Client: My target is ThiS, a thiamine biosynthesis protein from Bacillales: MQVLINGVTMTIPIDTNTVVQLLEHLKLNKELAIVEVNQVILQPEERDNTPIKEQDKIEIVQFVGGG

My starting antibody Fv is: VH: QVQLQESGPGLVKPSETLSLTCTVSGFSNKHYGIHWVRQAPGKGLEWLGVISYSGTAFYNTPFTSRLTISVDTSKNQFSLKLSSVTAADTAVYYCARADFLDPIHWGQGTLVTVSS VL: EIVLTQSPDFQSVTPKEKVTITCRASQSVDFFFHWYQQKPDQSPKLLIKHADDLMSGIPSRFSGSGSGTDFTLTINSLEAEDAATYYCQQDMTLPPTFGQGTKLEIK

How does it sit?

Consultant: All structures and outcomes here are computed, not measured. Numbering is sequential along each chain, with antibody residues marked heavy or light. Target Phe63 nestles between the two chains, among residues including heavy Trp47, heavy Trp106 and light Phe98. Heavy Phe100 covers a hydrophobic patch around target Leu26 and Ile60, while the light chain hydrogen-bonds to the backbone of the target's tail.

Client: What does light p.Phe32Tyr + p.Asp91Tyr do?

Consultant: Predicted binding is reduced. Light Phe32 originally rests against target Leu28 and Asn29, and light Asp91 hydrogen-bonds to the target Val64 backbone. A bulky tyrosine may disrupt that bond, but the mutant has no reliable model.

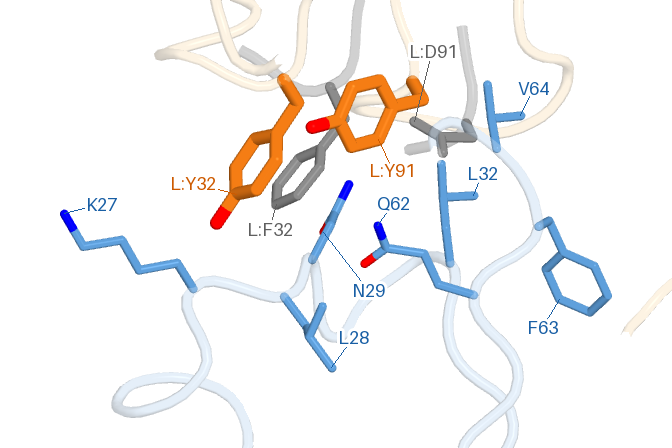
Light p.Phe32Tyr + p.Asp91Tyr near target Asn29 and Val64, with old side chains gray, new ones orange and target residues blue. Each close-up shows one of several predicted models, with close polar atoms joined by dashes; the text counts only contacts that most of the models share.

Client: And heavy p.Phe100Ser + light p.His34Tyr?

Consultant: This is predicted to destabilize the complex greatly. Serine probably cannot cover heavy Phe100's hydrophobic patch, and tyrosine may crowd target Val64, which light His34 touches. The new contacts are uncertain.

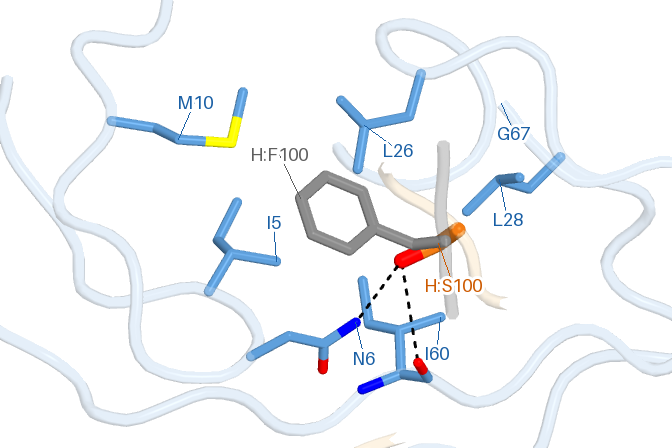
Heavy p.Phe100Ser with target Ile5, Leu26 and Ile60.

Client: What about heavy p.Asn29Ile + light p.Met92Ser?

Consultant: Predicted binding is essentially unchanged, so the starting design stays. Heavy position 29 has little target contact either way. Light position 92 bonds to target Asn29 through its backbone, which serine does too.

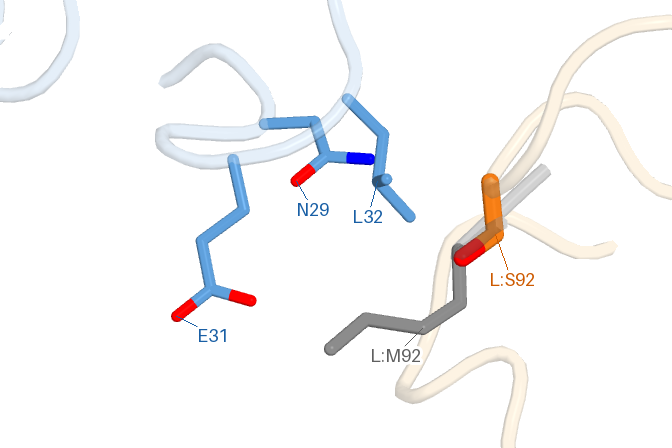
Light p.Met92Ser with target Asn29 and Glu31.

Client: How does light p.Phe32Trp + p.Gln89Met + p.Asp91Tyr fare?

Consultant: Predicted binding is sharply reduced. Light Gln89 lines the pocket for target Phe63, and the other two substitutions enlarge contact residues. Crowding is plausible, though the mutant cannot be placed with confidence.

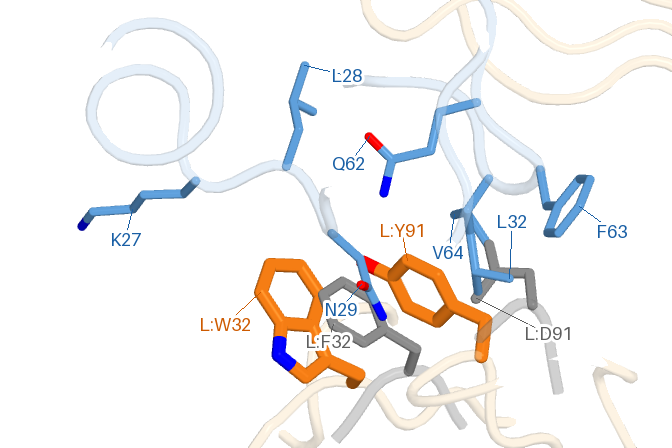
Light p.Phe32Trp + p.Asp91Tyr with target Asn29, Phe63 and Val64.

Client: And heavy p.Ala98Thr + light p.Lys49Arg + light p.Met92Arg?

Consultant: Predicted binding is improved, making this the best design so far. Heavy Thr98 keeps alanine's contact with target Phe63 and adds a hydrogen bond to the target Gln62 backbone. Light Arg49 retains the bond to target Gly66 and also touches Val64. Light Arg92 gains a salt bridge with target Glu31. Any of the three could contribute, and all carry forward.

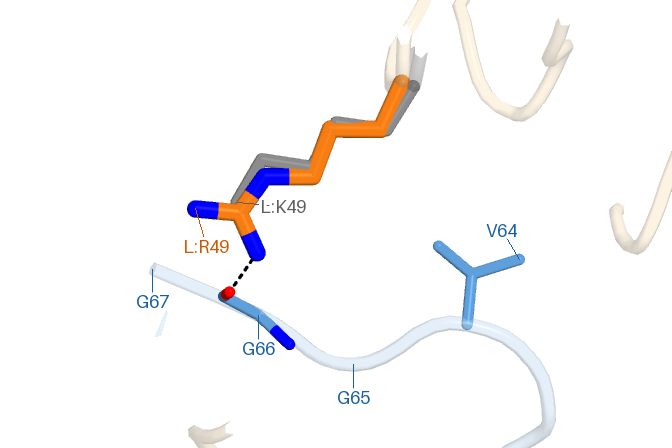
Light p.Lys49Arg with target Val64 through Gly67.

Client: What happens with heavy p.Val50Gly + p.Thr56Arg + p.Phe58Tyr?

Consultant: They are predicted to destabilize the complex. Heavy Arg56 forms a salt bridge and heavy Tyr58 a hydrogen bond with target Glu36. However, heavy positions 50 and 58 leave target Ile34, and heavy His31 loses hydrogen bonds. The new polar contacts apparently fail to compensate.

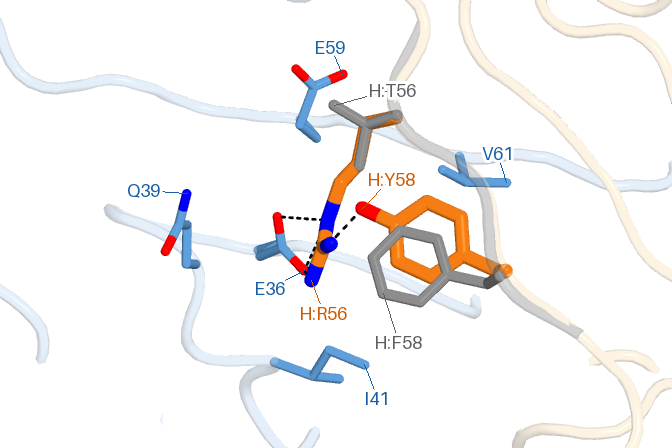
Heavy p.Thr56Arg + p.Phe58Tyr with target Glu36, Glu59 and Val61, the old binder overlaid on the new pose.

Client: And heavy p.Asp99Arg + light p.Arg92Lys?

Consultant: Predicted binding is greatly reduced. Heavy Asp99 only grazes the target, but arginine may not fit there, and lysine may not reproduce light Arg92's bridge to target Glu31. No dependable structure settles the matter.

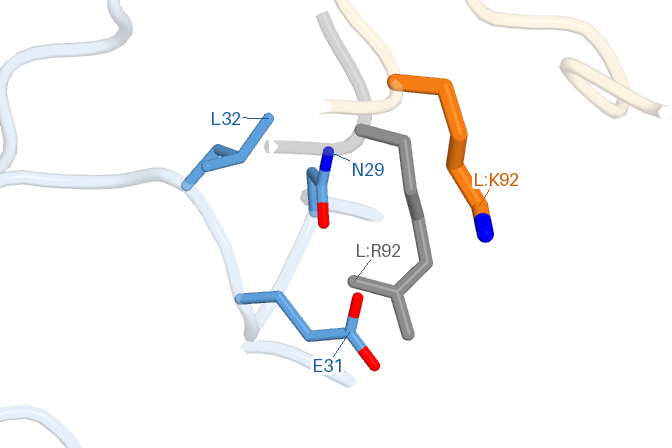
Light p.Arg92Lys with target Asn29 and Glu31.

Client: What about heavy p.Gly33Thr alone?

Consultant: It is predicted to stabilize the complex greatly, and joins the best design so far. The glycine skims target Val61, and the threonine only brushes target Asn6, Ile60 and Gln62, so direct contact explains little. The pose shifts, bringing heavy His31 against target Ile5, Val8 and Met10. Threonine, being less flexible, may favor a loop shape that seats better.

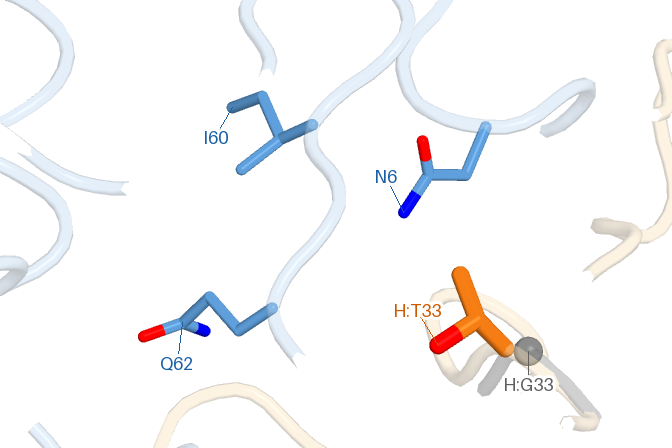
Heavy p.Gly33Thr with target Asn6, Ile60 and Gln62, the old binder overlaid on the new pose.

Client: And heavy p.Thr56Asp?

Consultant: Predicted binding is severely reduced. Heavy Thr56 lies against target Glu59, whereas the aspartate meets target Phe63 in a different pose. Repulsion between the two carboxylates probably disfavors the previous arrangement.

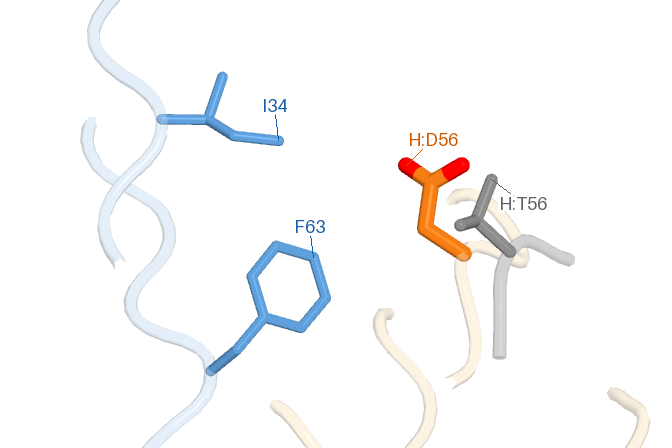
Heavy p.Thr56Asp with target Ile34 and Phe63, the old binder overlaid on the new pose.

Client: How about heavy p.Tyr53Arg + p.Thr98Val + p.Phe100Ile?

Consultant: This mutant has reduced predicted binding. Heavy Arg53 loses tyrosine's backbone bond to target Asn6. Heavy Val98 keeps its packing but lacks threonine's hydroxyl and its bond to the target Phe63 backbone. Heavy Ile100 retains only target Leu28 from the ring's broad patch. Each loss may matter.

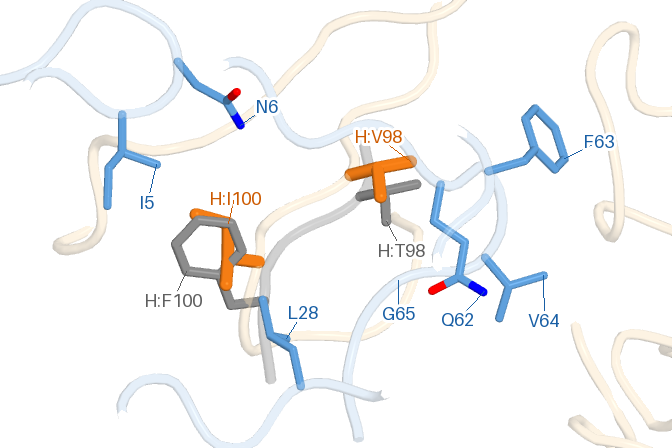
Heavy p.Thr98Val + p.Phe100Ile with target Leu28, Gln62 and Phe63.

Client: And light p.Arg49Lys + p.Arg92Asp?

Consultant: The pair is predicted to destabilize the complex strongly. Light Lys49 keeps the bond to target Gly66 but drops the one to Gly65. Light Asp92 loses the salt bridge to target Glu31 and may be repelled by it.

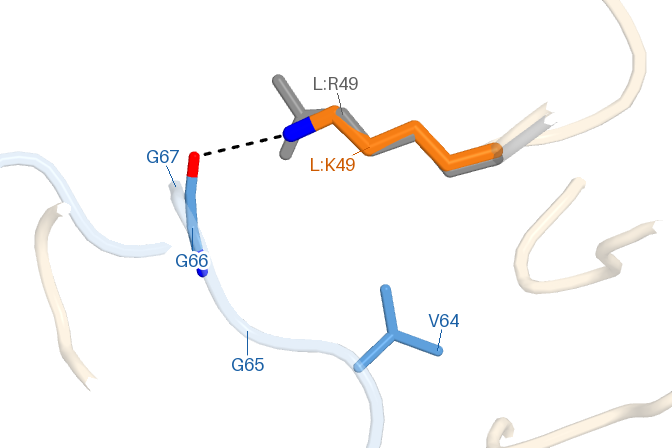
Light p.Arg49Lys with target Val64 through Gly67.

Client: What does heavy p.Tyr53Arg + p.Leu101Phe + p.Ile104Glu do?

Consultant: Predicted binding is greatly reduced. Heavy Arg53 trades its backbone bond for a salt bridge with target Glu59, and heavy Phe101 gains packing against target Ile5, Val8 and Met10. But heavy Glu104 gives up isoleucine's contacts with target Phe63 and Val64, bonding to Gly65 instead. A charge at that hydrophobic center probably outweighs the gains.

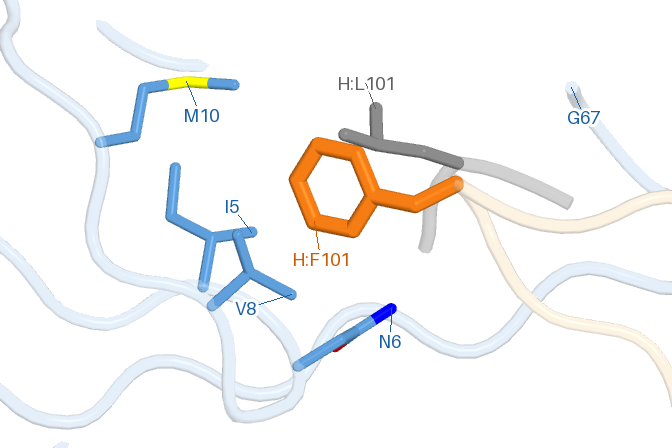
Heavy p.Leu101Phe with target Ile5, Val8 and Met10, the old binder overlaid on the new pose.

Client: And heavy p.His35Thr + light p.Phe32Thr + light p.Leu94Asp?

Consultant: They are predicted to destabilize the complex severely. In a different pose, heavy position 35 moves from target Gln62 and Phe63 to Val64 and Gly65. Light Thr32 loses target Asn29 and Glu31, and light Asp94 loses target Ala33 and Ile34. The smaller or charged replacements probably pack poorly.

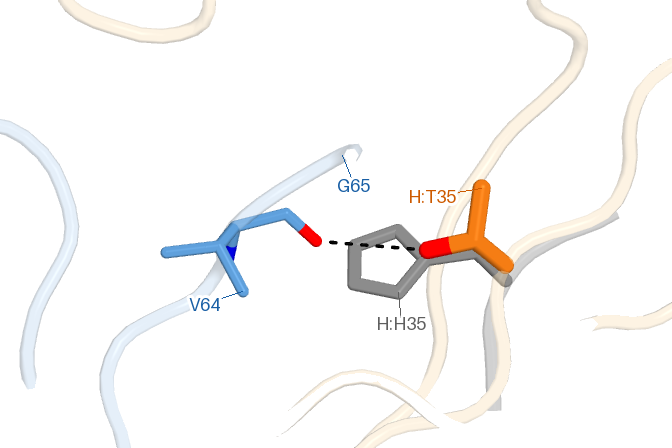
Heavy p.His35Thr with target Val64 and Gly65, the old binder overlaid on the new pose.

Client: What about light p.Asp30Ser + p.Arg49Lys?

Consultant: Predicted binding is improved, and both substitutions enter the best design so far. Light Asp30 sits near target Glu31, so neutral serine plausibly relieves repulsion without making a lasting contact itself. Light Lys49 loses arginine's hydrogen bonds to the target's tail. Charge relief seems the likelier cause, though neither substitution appears alone.

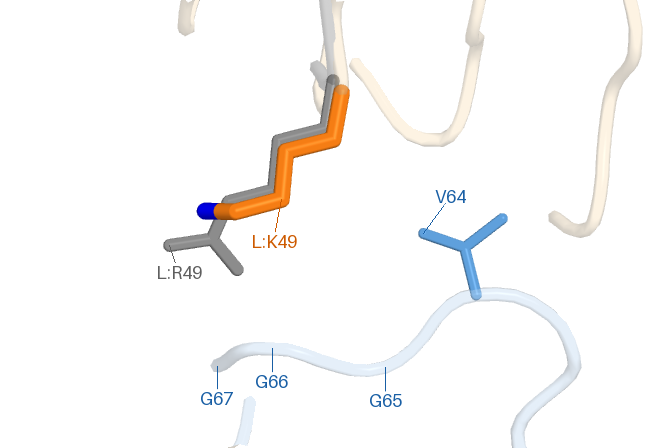
Light p.Arg49Lys with target Val64 through Gly67.

Client: And heavy p.Phe100Trp + heavy p.Leu101Ile + light p.Asp91Pro?

Consultant: Predicted binding is drastically reduced. Tryptophan may be too large for heavy Phe100's patch, isoleucine may disturb heavy Leu101's contact with target Lys27, and proline cannot supply light Asp91's side-chain hydrogen bond. Without a trustworthy pose, the cause stays open.

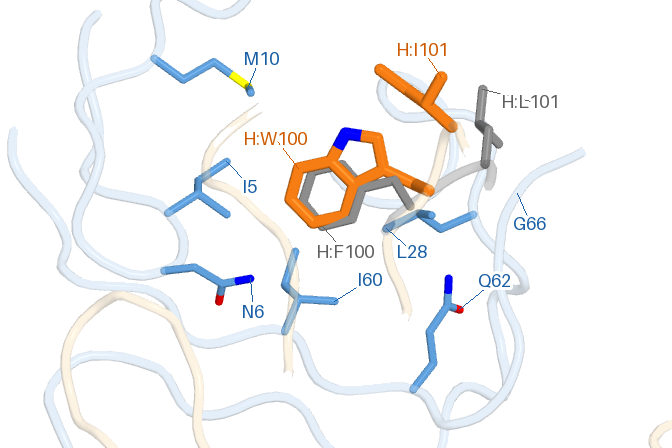
Heavy p.Phe100Trp + p.Leu101Ile with target Leu28, Ile60 and Gly66.

Client: Which design is best overall?

Consultant: It combines heavy p.Gly33Thr + p.Ala98Thr with light p.Asp30Ser + p.Met92Arg, and light position 49 is back to lysine. Its interface is confidently modelled, and predicted binding is greatly improved over the start.

Its sequence is: VH: QVQLQESGPGLVKPSETLSLTCTVSGFSNKHYTIHWVRQAPGKGLEWLGVISYSGTAFYNTPFTSRLTISVDTSKNQFSLKLSSVTAADTAVYYCARTDFLDPIHWGQGTLVTVSS VL: EIVLTQSPDFQSVTPKEKVTITCRASQSVSFFFHWYQQKPDQSPKLLIKHADDLMSGIPSRFSGSGSGTDFTLTINSLEAEDAATYYCQQDRTLPPTFGQGTKLEIK

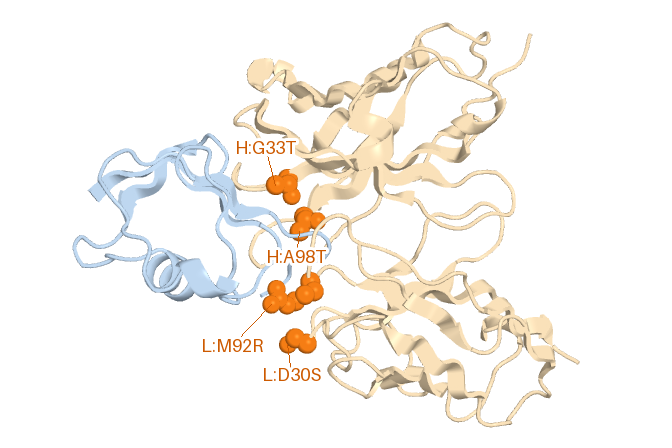
The final complex, with target pale blue, binder pale orange and side chains differing from the start as orange spheres.

Client: So what does this target want?

Consultant: The predictions favor a largely hydrophobic pocket for target Phe63, including heavy His35, Val37, Trp47, Ile104 and Trp106 and light Gln89, Pro96 and Phe98. Around it, they favor phenylalanine at heavy 100 and light 32, leucine at light 94, and hydrogen bonds to the target backbone from heavy Thr98 and light Asp91. Near target Glu31, they prefer arginine at light 92 and a neutral residue at light 30.

They disfavor acids at heavy 56 and 104 or light 92 and 94, and tyrosine or proline at light 91. Most of these preferences come from combined substitutions. The two supported by single substitutions are choosing threonine over glycine at heavy 33 and avoiding aspartate at heavy 56.